User: How does this starting minibinder sit on its target, a lipocalin-like domain-containing protein from Planctomycetaceae?

Target: MRISITSILVCGLLQSLLSQNLLAFSAKEIQGKWQAGSMTMSGKPLDTDIYELVMVIENQKMKLTYIQDDFAHSKSSKLELDDSSDPWSIILKPSSSEKKSSWIYGILKLKGKKLHIATSQPGEGRAPEDFKSTAQNKADYMVFERFKD

Starting design: DLAELVRAFRAATDRDEKLDILDELRAEYAERRAALEAERDDEGRRARRRQLAGIRLFMGDILLNLLTGDDFGEDYVWVYDEDEGVIVRVPAQ

Computed backbone of the complex, before any changes:
């Protein structure tokens, strides 16, 4: 059987479409409501029983909510996700500013049932190199679990 | 001293200062929560609950500011109400 130029092009298009579906499906896995199980900021661990934090990821929006009894305090960011790298890279763009100096670069991975996020300080222009938070790298590192009602 | 912590936050220019303020607020919260548990007067308990709620809301706002880079300082300012002993957020002038 002779393979034509037309057959090669069709196969390439099918492989590209399958690759796009896999990437879209992967991004779908982080959608929804998450509860912080641990937080470390610039190497300082914070007690998640005191600092109760809920994250909602909905398409390209991330909403962080601090909960205290019947009160909730929220801030939102635009979430830009690039799942072409391992770990995934993210950019958080706060709703209150259009300035690039306010942008937060980070990395994200879903490991088992836990969502790991490490972020640099606003304006650093690069993500942390790994999922660690130290006094030296000044990164924030959080581990989220699916929110339980 | 809560008034000093609110003043320190308003003057804070870097992250390490804000994290130190969070830790001091946590200590103040724990102390005042113990005082609430010892309070037997109903009006006194309500006043202490409001003071505790103000501390936790302030701590939460600092936390969200640090995590998101979102600067609420243009719209609000945190103040200490000396008469009520409550940390509150008011519109900035």
């Amino acid at each position: 059987m002779r393979i034509s130029i037309t057959s090669i092009l069709v196969c390439g298009l099918l492989q590209s479409l399958l690759s796009q579906n896999l990437l879209a499906f992967s991004a779908k896995e982080i959608q929804g409501k998450w509860q912080a199980g641990s937080m470390t900021m610039s190497g300082k661990p914070l007690d998640t029983d005191i600092y109760e934090l809920v994250m909602v990821i909905e398409n390209q929006k991330m909403k962080l909510t601090y909960i205290q009894d019947d009160f909730a305090h929220s801030k939102s960011s635009k979430l830009e996700l690039d799942d072409s790298s391992d770990p995934w890279s993210i950019i958080l763009k706060p709703s209150s500013s259009e300035k690039k100096s306010s942008w937060i670069y980070g990395i994200l991975k879903l490991k088992g049932k836990k969502l790991h996020i490490a972020t640099s300080q606003p304006g650093e222009g690069r993500a942390p190199e790994d999922f660690k938070s130290t006094a030296q790298n000044k990164a924030d590192y959080m581990v989220f679990e699916r929110f339980k009602d | 001293d809560l008034a000093e912590l609110v003043r320190a936050f308003r003057a804070a220019t870097d992250r390490d200062e804000k994290l130190d303020i969070l830790d001091e607020l946590r200590a103040e919260y724990a102390e005042r929560r113990a005082a609430l548990e010892a309070e037997r007067d109903d009006e006194g308990r309500r006043a202490r609950r409001r003071q505790l709620a103000g501390i936790r809301l302030f701590m939460g706002d600092i936390l969200l500011n640090l995590l998101t880079g979102d600067d609420f300082g243009e719209d609000y300012v945190w103040v200490y109400d000396e008469d009520e002993g409550v940390i509150v957020r008011v519109p900035a002038q």

Advisor: The complexes here are models, and every binding outcome is predicted from them rather than measured. The binder lays its second and third helices and the following loop against the target's strands and nearby loops. Helix 2 meets target Met41, Ile50 and Tyr51, with salt bridges to Lys138 and Asp140. Helix 3 reaches from target His73 across Tyr66 to Leu53. Each design is compared with the template, the best design so far.

User: Take alanine 53 to serine, in helix 3, where the alanine grazes target Gln68. I claim the variant and the template are predicted to bind about equally. True or false?

Advisor: True, about equally. Serine also just grazes Gln68, so its hydroxyl seems to add little. The template stays.

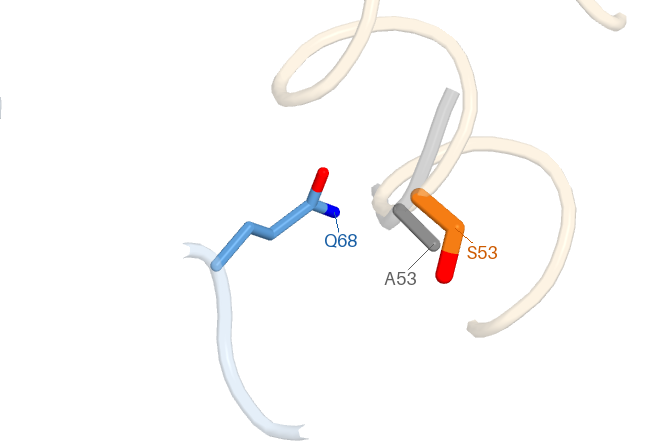
Alanine 53 to serine beside target Gln68, with the old side chain gray, the new one orange and target residues blue. The close-ups each come from a single predicted structure, whose polar contacts are dashed; the text goes by what most predictions agree on, which may be fewer bonds.

User: Next is leucine 67 to histidine, in helix 3. The leucine nestles among target Met41, Leu53, Leu64, Asp140 and Met142. True or false: predicted binding changes very little.

Advisor: False; it deteriorates. Histidine hydrogen-bonds to Asp140 but loses Met41 and Leu53. A polar ring probably suits this largely hydrophobic pocket poorly, so leucine stays.

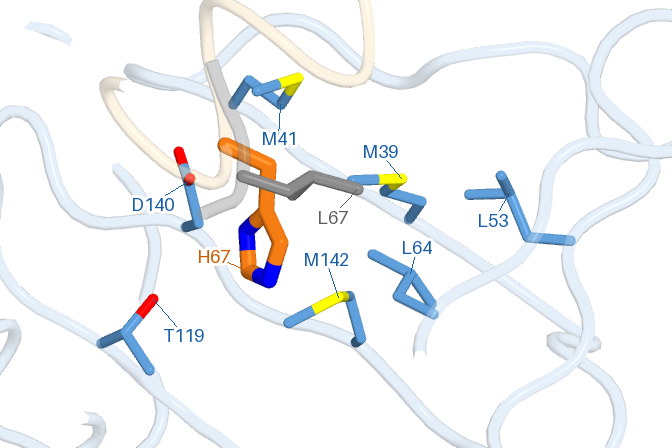
Leucine 67 to histidine among target Met41, Leu53, Leu64, Asp140 and Met142.

User: On the same helix, try leucine 64 to aspartate. The leucine lies against the target's own Leu64, Tyr66, His73, Ser74 and Lys75. I claim the variant is a better predicted binder. Agree or disagree?

Advisor: Disagree; it ranks worse. Aspartate forms a salt bridge with Lys75 but loses target Leu64, Tyr66 and Ser74. The charge pair apparently cannot repay the lost nonpolar contact.

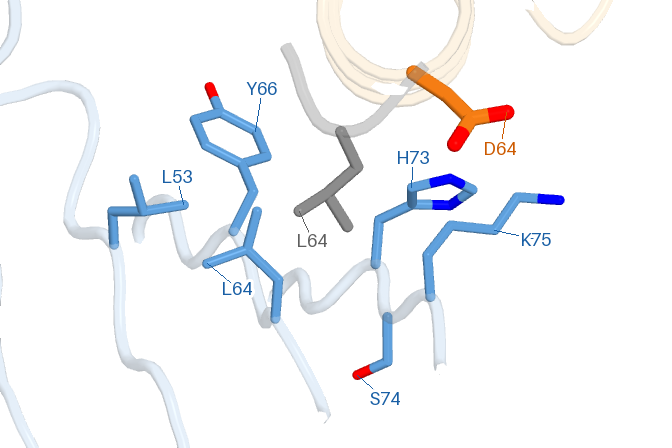
Leucine 64 to aspartate near target Leu64, Tyr66, His73 and Lys75.

User: In helix 2, consider leucine 19 to tryptophan. The leucine rests on target Met41. Is it true that both versions should bind about equally?

Advisor: False; the variant is predicted to bind worse. Tryptophan meets target Lys44 and Leu46 instead of Met41, perhaps because the ring is too bulky for the leucine's spot.

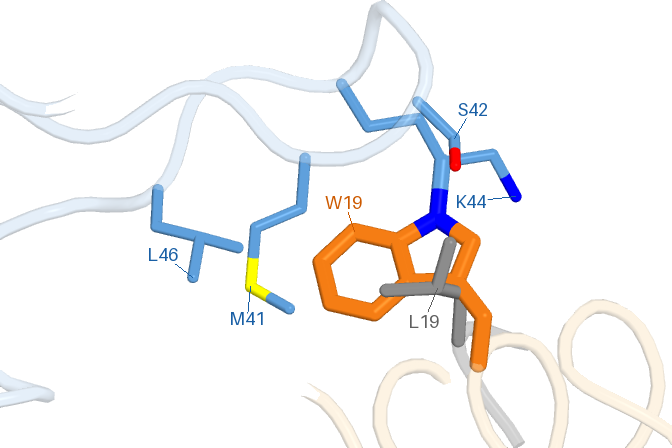
Leucine 19 to tryptophan near target Met41, Lys44 and Leu46.

User: What about leucine 63 to asparagine, where helix 3 touches target Met41 and Tyr51? True or false: modelled binding changes very little.

Advisor: True. Asparagine gives up Met41 but stays against Tyr51 and hydrogen-bonds to it, which may offset the loss. The template keeps leucine.

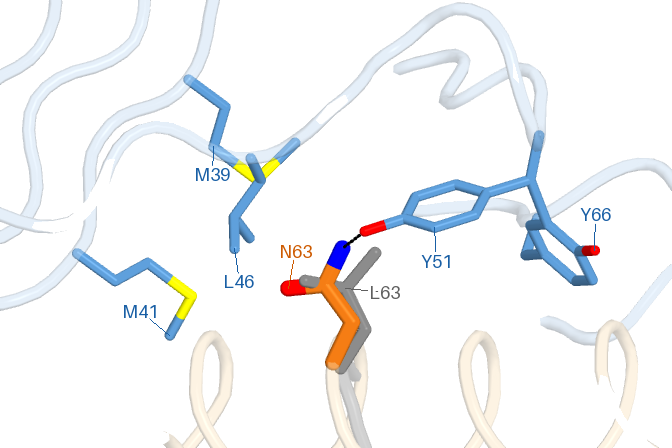
Leucine 63 to asparagine beside target Met41 and Tyr51.

User: Now leucine 19 to methionine, again replacing the residue on target Met41. Would you agree that this is a better predicted binder?

Advisor: I disagree; it's about equal, and isn't carried forward. Methionine keeps Met41 and adds target Lys44. Unlike tryptophan, a slim, flexible chain seems able to do the leucine's job.

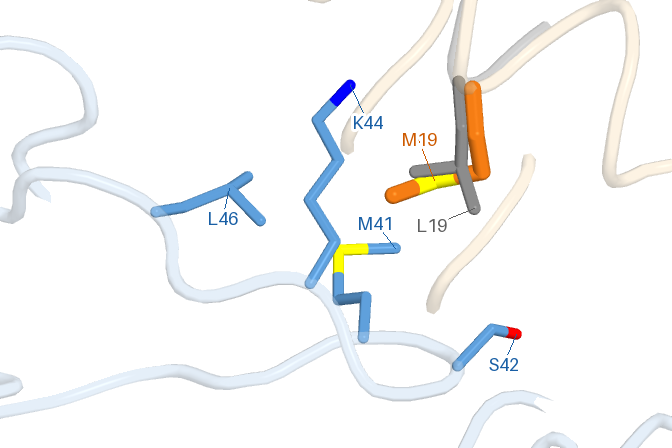
Leucine 19 to methionine near target Met41 and Lys44.

User: Try arginine 89 to threonine, in the binder's second strand. The arginine only brushes target His73. I claim predicted binding is about equal. True or false?

Advisor: True. Threonine makes no lasting target contact, suggesting the arginine contributes little. The template is unchanged.

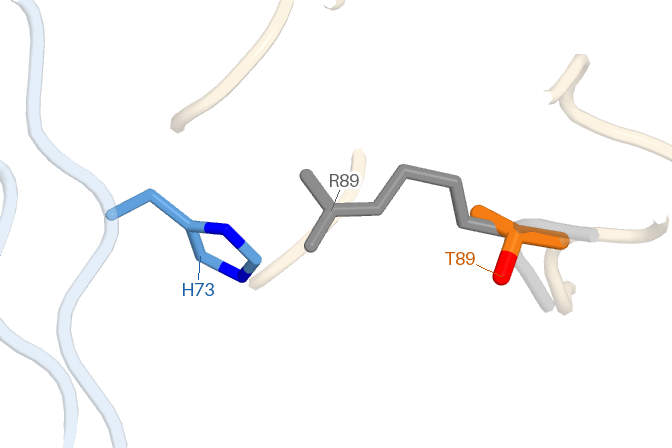
Arginine 89 to threonine with target His73.

User: Consider leucine 64 to serine, at the position covering target Leu64, Tyr66 and His73 through Lys75. True or false: this changes computed binding very little.

Advisor: False; it deteriorates. Serine only skims His73 and Lys75. Since uncharged serine and charged aspartate both fall short, the likely common cause is losing leucine's hydrophobic bulk.

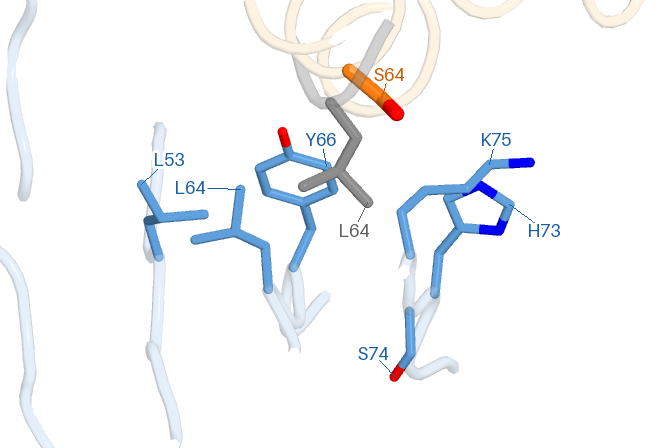
Leucine 64 to serine near target Leu64, Tyr66, His73 and Lys75.

User: Then leucine 67 to aspartate, where the leucine meets target Met41, Leu53, Leu64, Asp140 and Met142. I claim better predicted binding. Agree or disagree?

Advisor: Disagree; it ranks far worse. The model finds no reliable placement, so the new contacts are unknown. Burying a negative charge among hydrophobic residues, close to Asp140, is plausibly costlier than burying histidine.

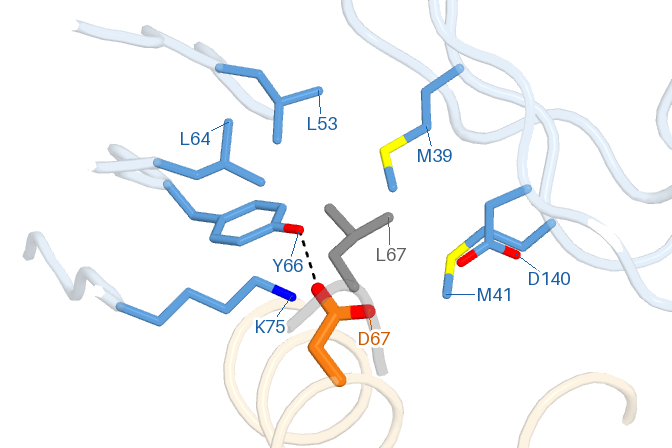
Leucine 67 to aspartate with target Met41, Leu53, Leu64 and Asp140.

User: Next is aspartate 23 to alanine, in helix 2. The aspartate has no consistent target contact. True or false: the variant and the template should bind about equally.

Advisor: True, they are predicted to be about equal. Alanine makes no lasting contact either. Binder Arg26 gains a salt bridge to target Asp47, without evident benefit, and the template stays.

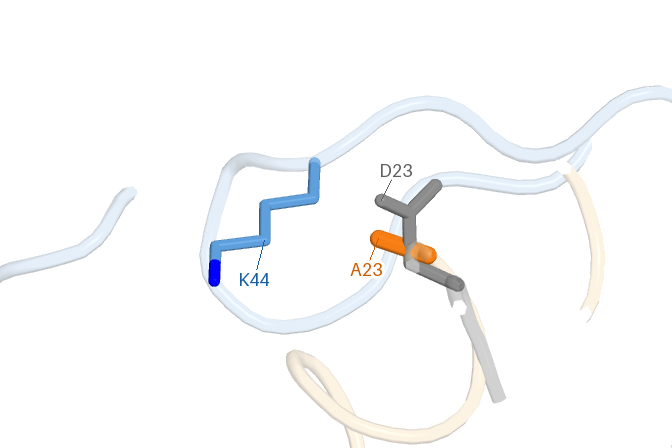
Aspartate 23 to alanine with target Lys44.

User: How about leucine 57 to valine, where helix 3 leans on target His73? Is it true that predicted binding hardly changes?

Advisor: True. Valine touches target Phe71 instead, trading one ring for another in an apparently even exchange. Leucine is retained.

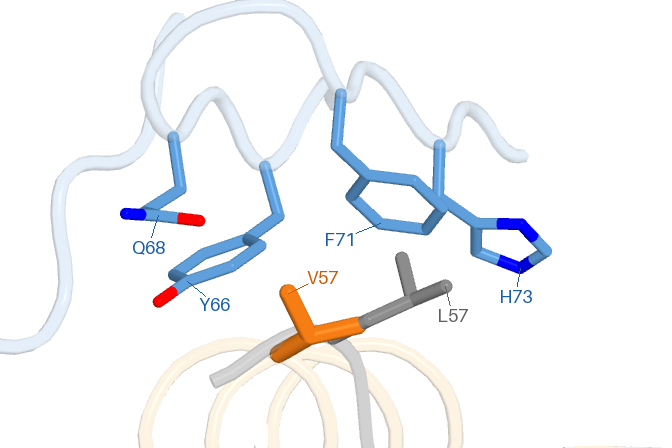
Leucine 57 to valine near target Phe71 and His73.

User: Next door is arginine 56 to glutamine. The arginine's backbone hydrogen-bonds to target Tyr66. I claim the variant is a better predicted binder. Agree or disagree?

Advisor: Agree, far better, and it becomes the template. Glutamine hydrogen-bonds to the backbone of target Gln68 and lies against Phe71. Farther along, binder Asn65 and Asp70 gain a hydrogen bond and a salt bridge, respectively, with target Lys75. The shorter, neutral side chain may let the whole helix seat better.

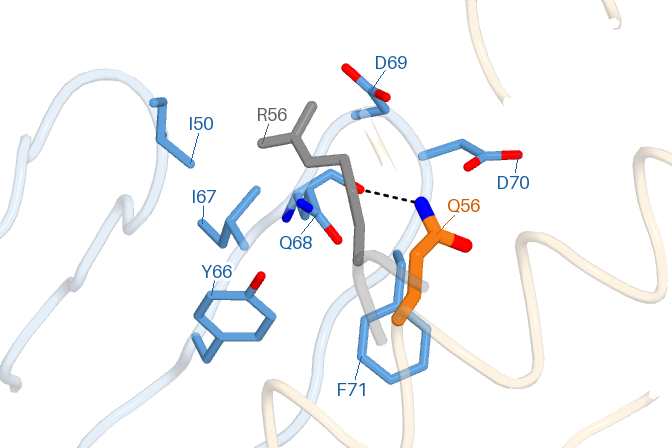
Arginine 56 to glutamine near target Tyr66, Gln68 and Phe71.

User: On that template, take glycine 69 to tryptophan, in the loop after helix 3. The glycine lightly touches target Pro94, Ser102, Ile104 and Pro122. True or false: predicted binding is about equal.

Advisor: False; the variant ranks far worse, although tryptophan presses against Ile104 and Pro122. Those contacts don't explain the drop. The loop may need glycine's flexibility or lack room for a large ring, so glycine stays.

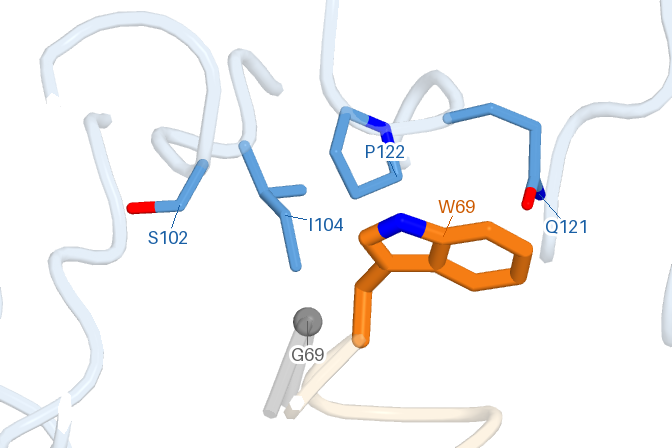
Glycine 69 to tryptophan near target Ser102, Ile104 and Pro122.

User: Now glycine 60 to alanine, in helix 3, where the glycine just reaches target Tyr66 and His73. True or false: modelled binding changes very little.

Advisor: False; it improves, and this is the new template, with Gln56 retained. Alanine sits against target Tyr66, Phe71 and His73. Its methyl group probably fills a small gap among the rings, and alanine also favors a helix more than glycine does.

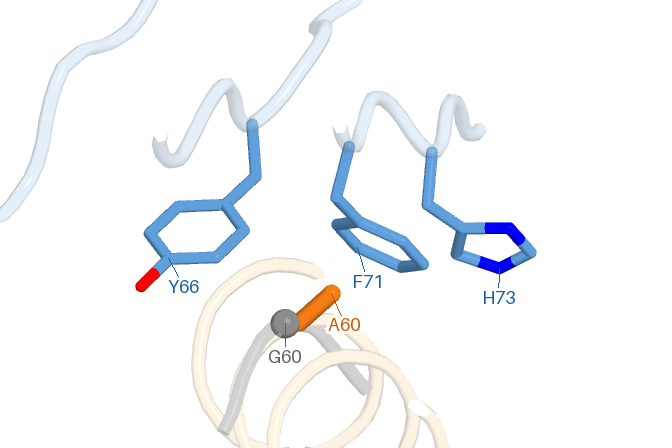
Glycine 60 to alanine among target Tyr66, Phe71 and His73.

User: Then alanine 60 to leucine, replacing that methyl against target Tyr66, Phe71 and His73. Do you agree that predicted binding is better?

Advisor: I disagree; it is far worse. Leucine contacts Tyr51 and Tyr66, leaving Phe71 and His73. Binder Gln56 also loses Phe71, and binder Tyr29 and Arg33 lose target Gln68 and Asp69, respectively. The gap seems to fit a methyl, while leucine pushes the surfaces apart. Alanine stays.

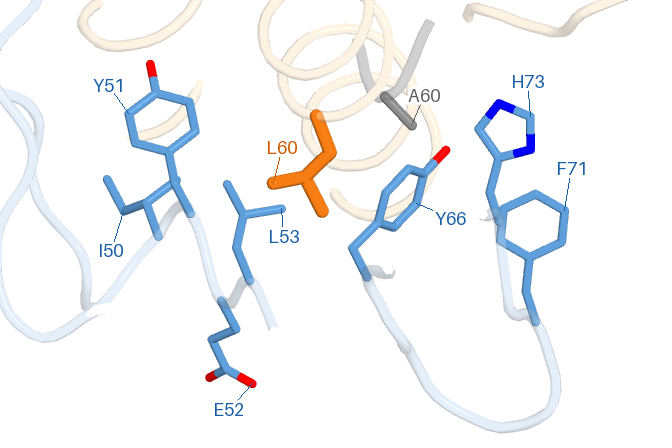
Alanine 60 to leucine near target Tyr51, Tyr66, Phe71 and His73.

User: Try arginine 26 to phenylalanine, where helix 2 lies against target Ile50 and Tyr51. I claim the two versions are predicted to bind about equally. True or false?

Advisor: True. Phenylalanine touches the same residues, so this spot may need only nonpolar surface, which arginine's long stem also supplies. The template keeps arginine.

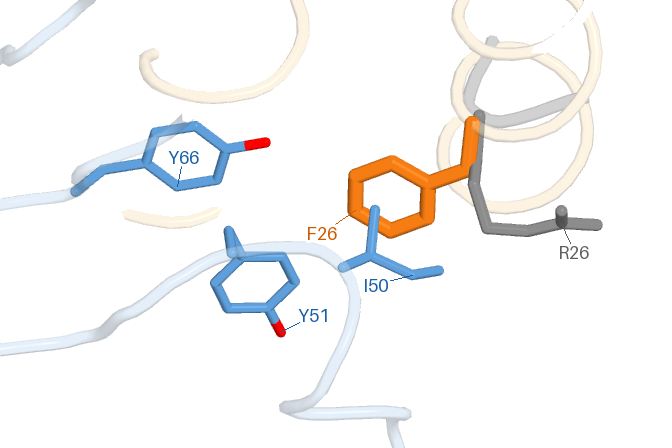
Arginine 26 to phenylalanine beside target Ile50 and Tyr51.

User: Consider aspartate 75 to arginine, in a binder loop. The aspartate makes no lasting target contact. True or false: computed binding changes very little.

Advisor: True. Arginine reaches target Ser96 and hydrogen-bonds to its backbone. Binder Glu74 gains a salt bridge to target Lys99, while binder Asp16 loses one to target Lys138. These peripheral changes may cancel, and the template stands.

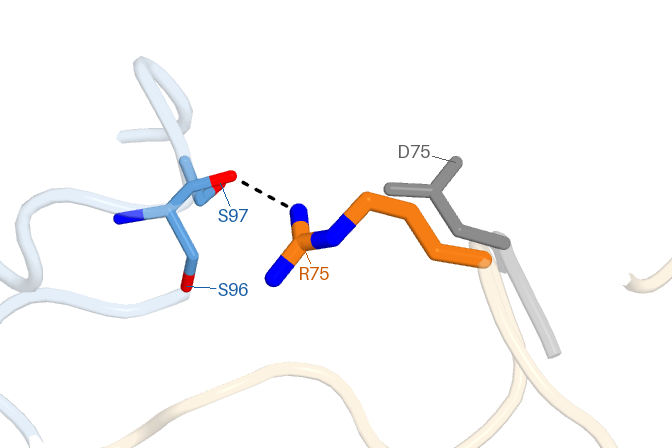
Aspartate 75 to arginine near target Ser96 and Ser97.

User: Take methionine 59 to glutamine, in helix 3. In this template, the methionine grazes target Tyr51, Tyr66 and Gln68. I claim better predicted binding. Agree or disagree?

Advisor: Disagree; it's about equal, so methionine stays. Glutamine rests against Tyr66 and hydrogen-bonds to Gln68, perhaps only repaying the cost of shedding water from its amide.

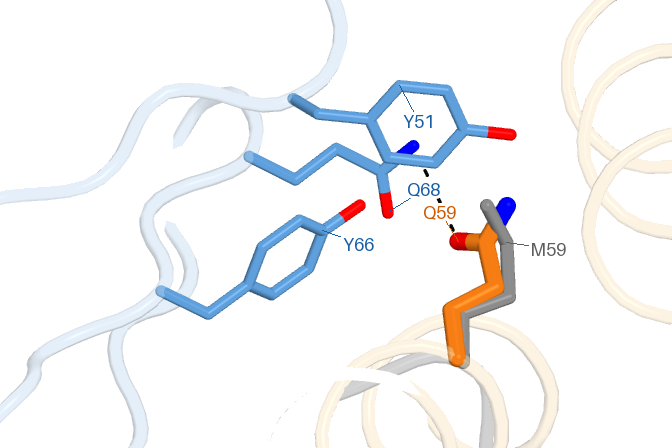
Methionine 59 to glutamine near target Tyr51, Tyr66 and Gln68.

User: Which design is best overall?

Advisor: The one combining arginine 56 to glutamine with glycine 60 to alanine. It is predicted to bind far better than the start, with a confidently modelled interface.

Final design: DLAELVRAFRAATDRDEKLDILDELRAEYAERRAALEAERDDEGRRARRRQLAGIQLFMADILLNLLTGDDFGEDYVWVYDEDEGVIVRVPAQ

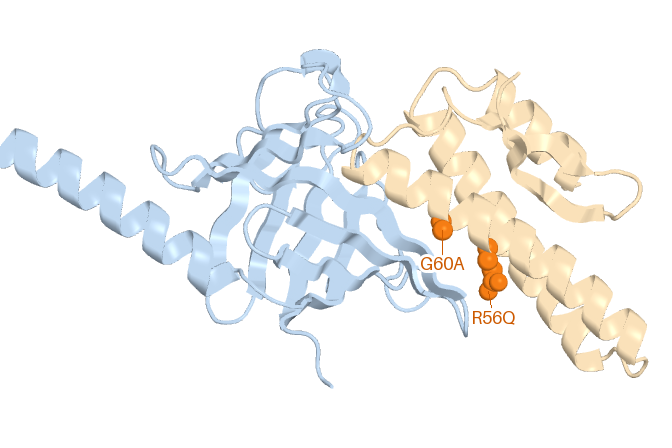
The whole final complex, with the target pale blue, the binder pale orange and the side chains that differ from the start as orange spheres.

User: What does this target want from a binder?

Advisor: The predictions favor a helix 3 anchored by hydrophobic side chains. Binder Leu67 fills the pocket of target Met41, Leu53, Leu64 and Met142, while binder Leu64 covers the strands around target Tyr66 and His73. Every polar or charged replacement tried at these positions ranks lower, even with a new hydrogen bond or salt bridge.

They also favor a close fit around target Tyr66, Phe71 and His73, with alanine at binder position 60 and a neutral glutamine at 56 bonding to the target's backbone. On helix 2, leucine or methionine at 19 keeps hold of target Met41. Binder positions 23, 26, 53, 57, 59, 63, 75 and 89 tolerate the replacements tried, without clear gain.

Excess bulk is the other thing to avoid, as the predictions go against tryptophan at 19, leucine at 60 and tryptophan in place of the binder's loop Gly69.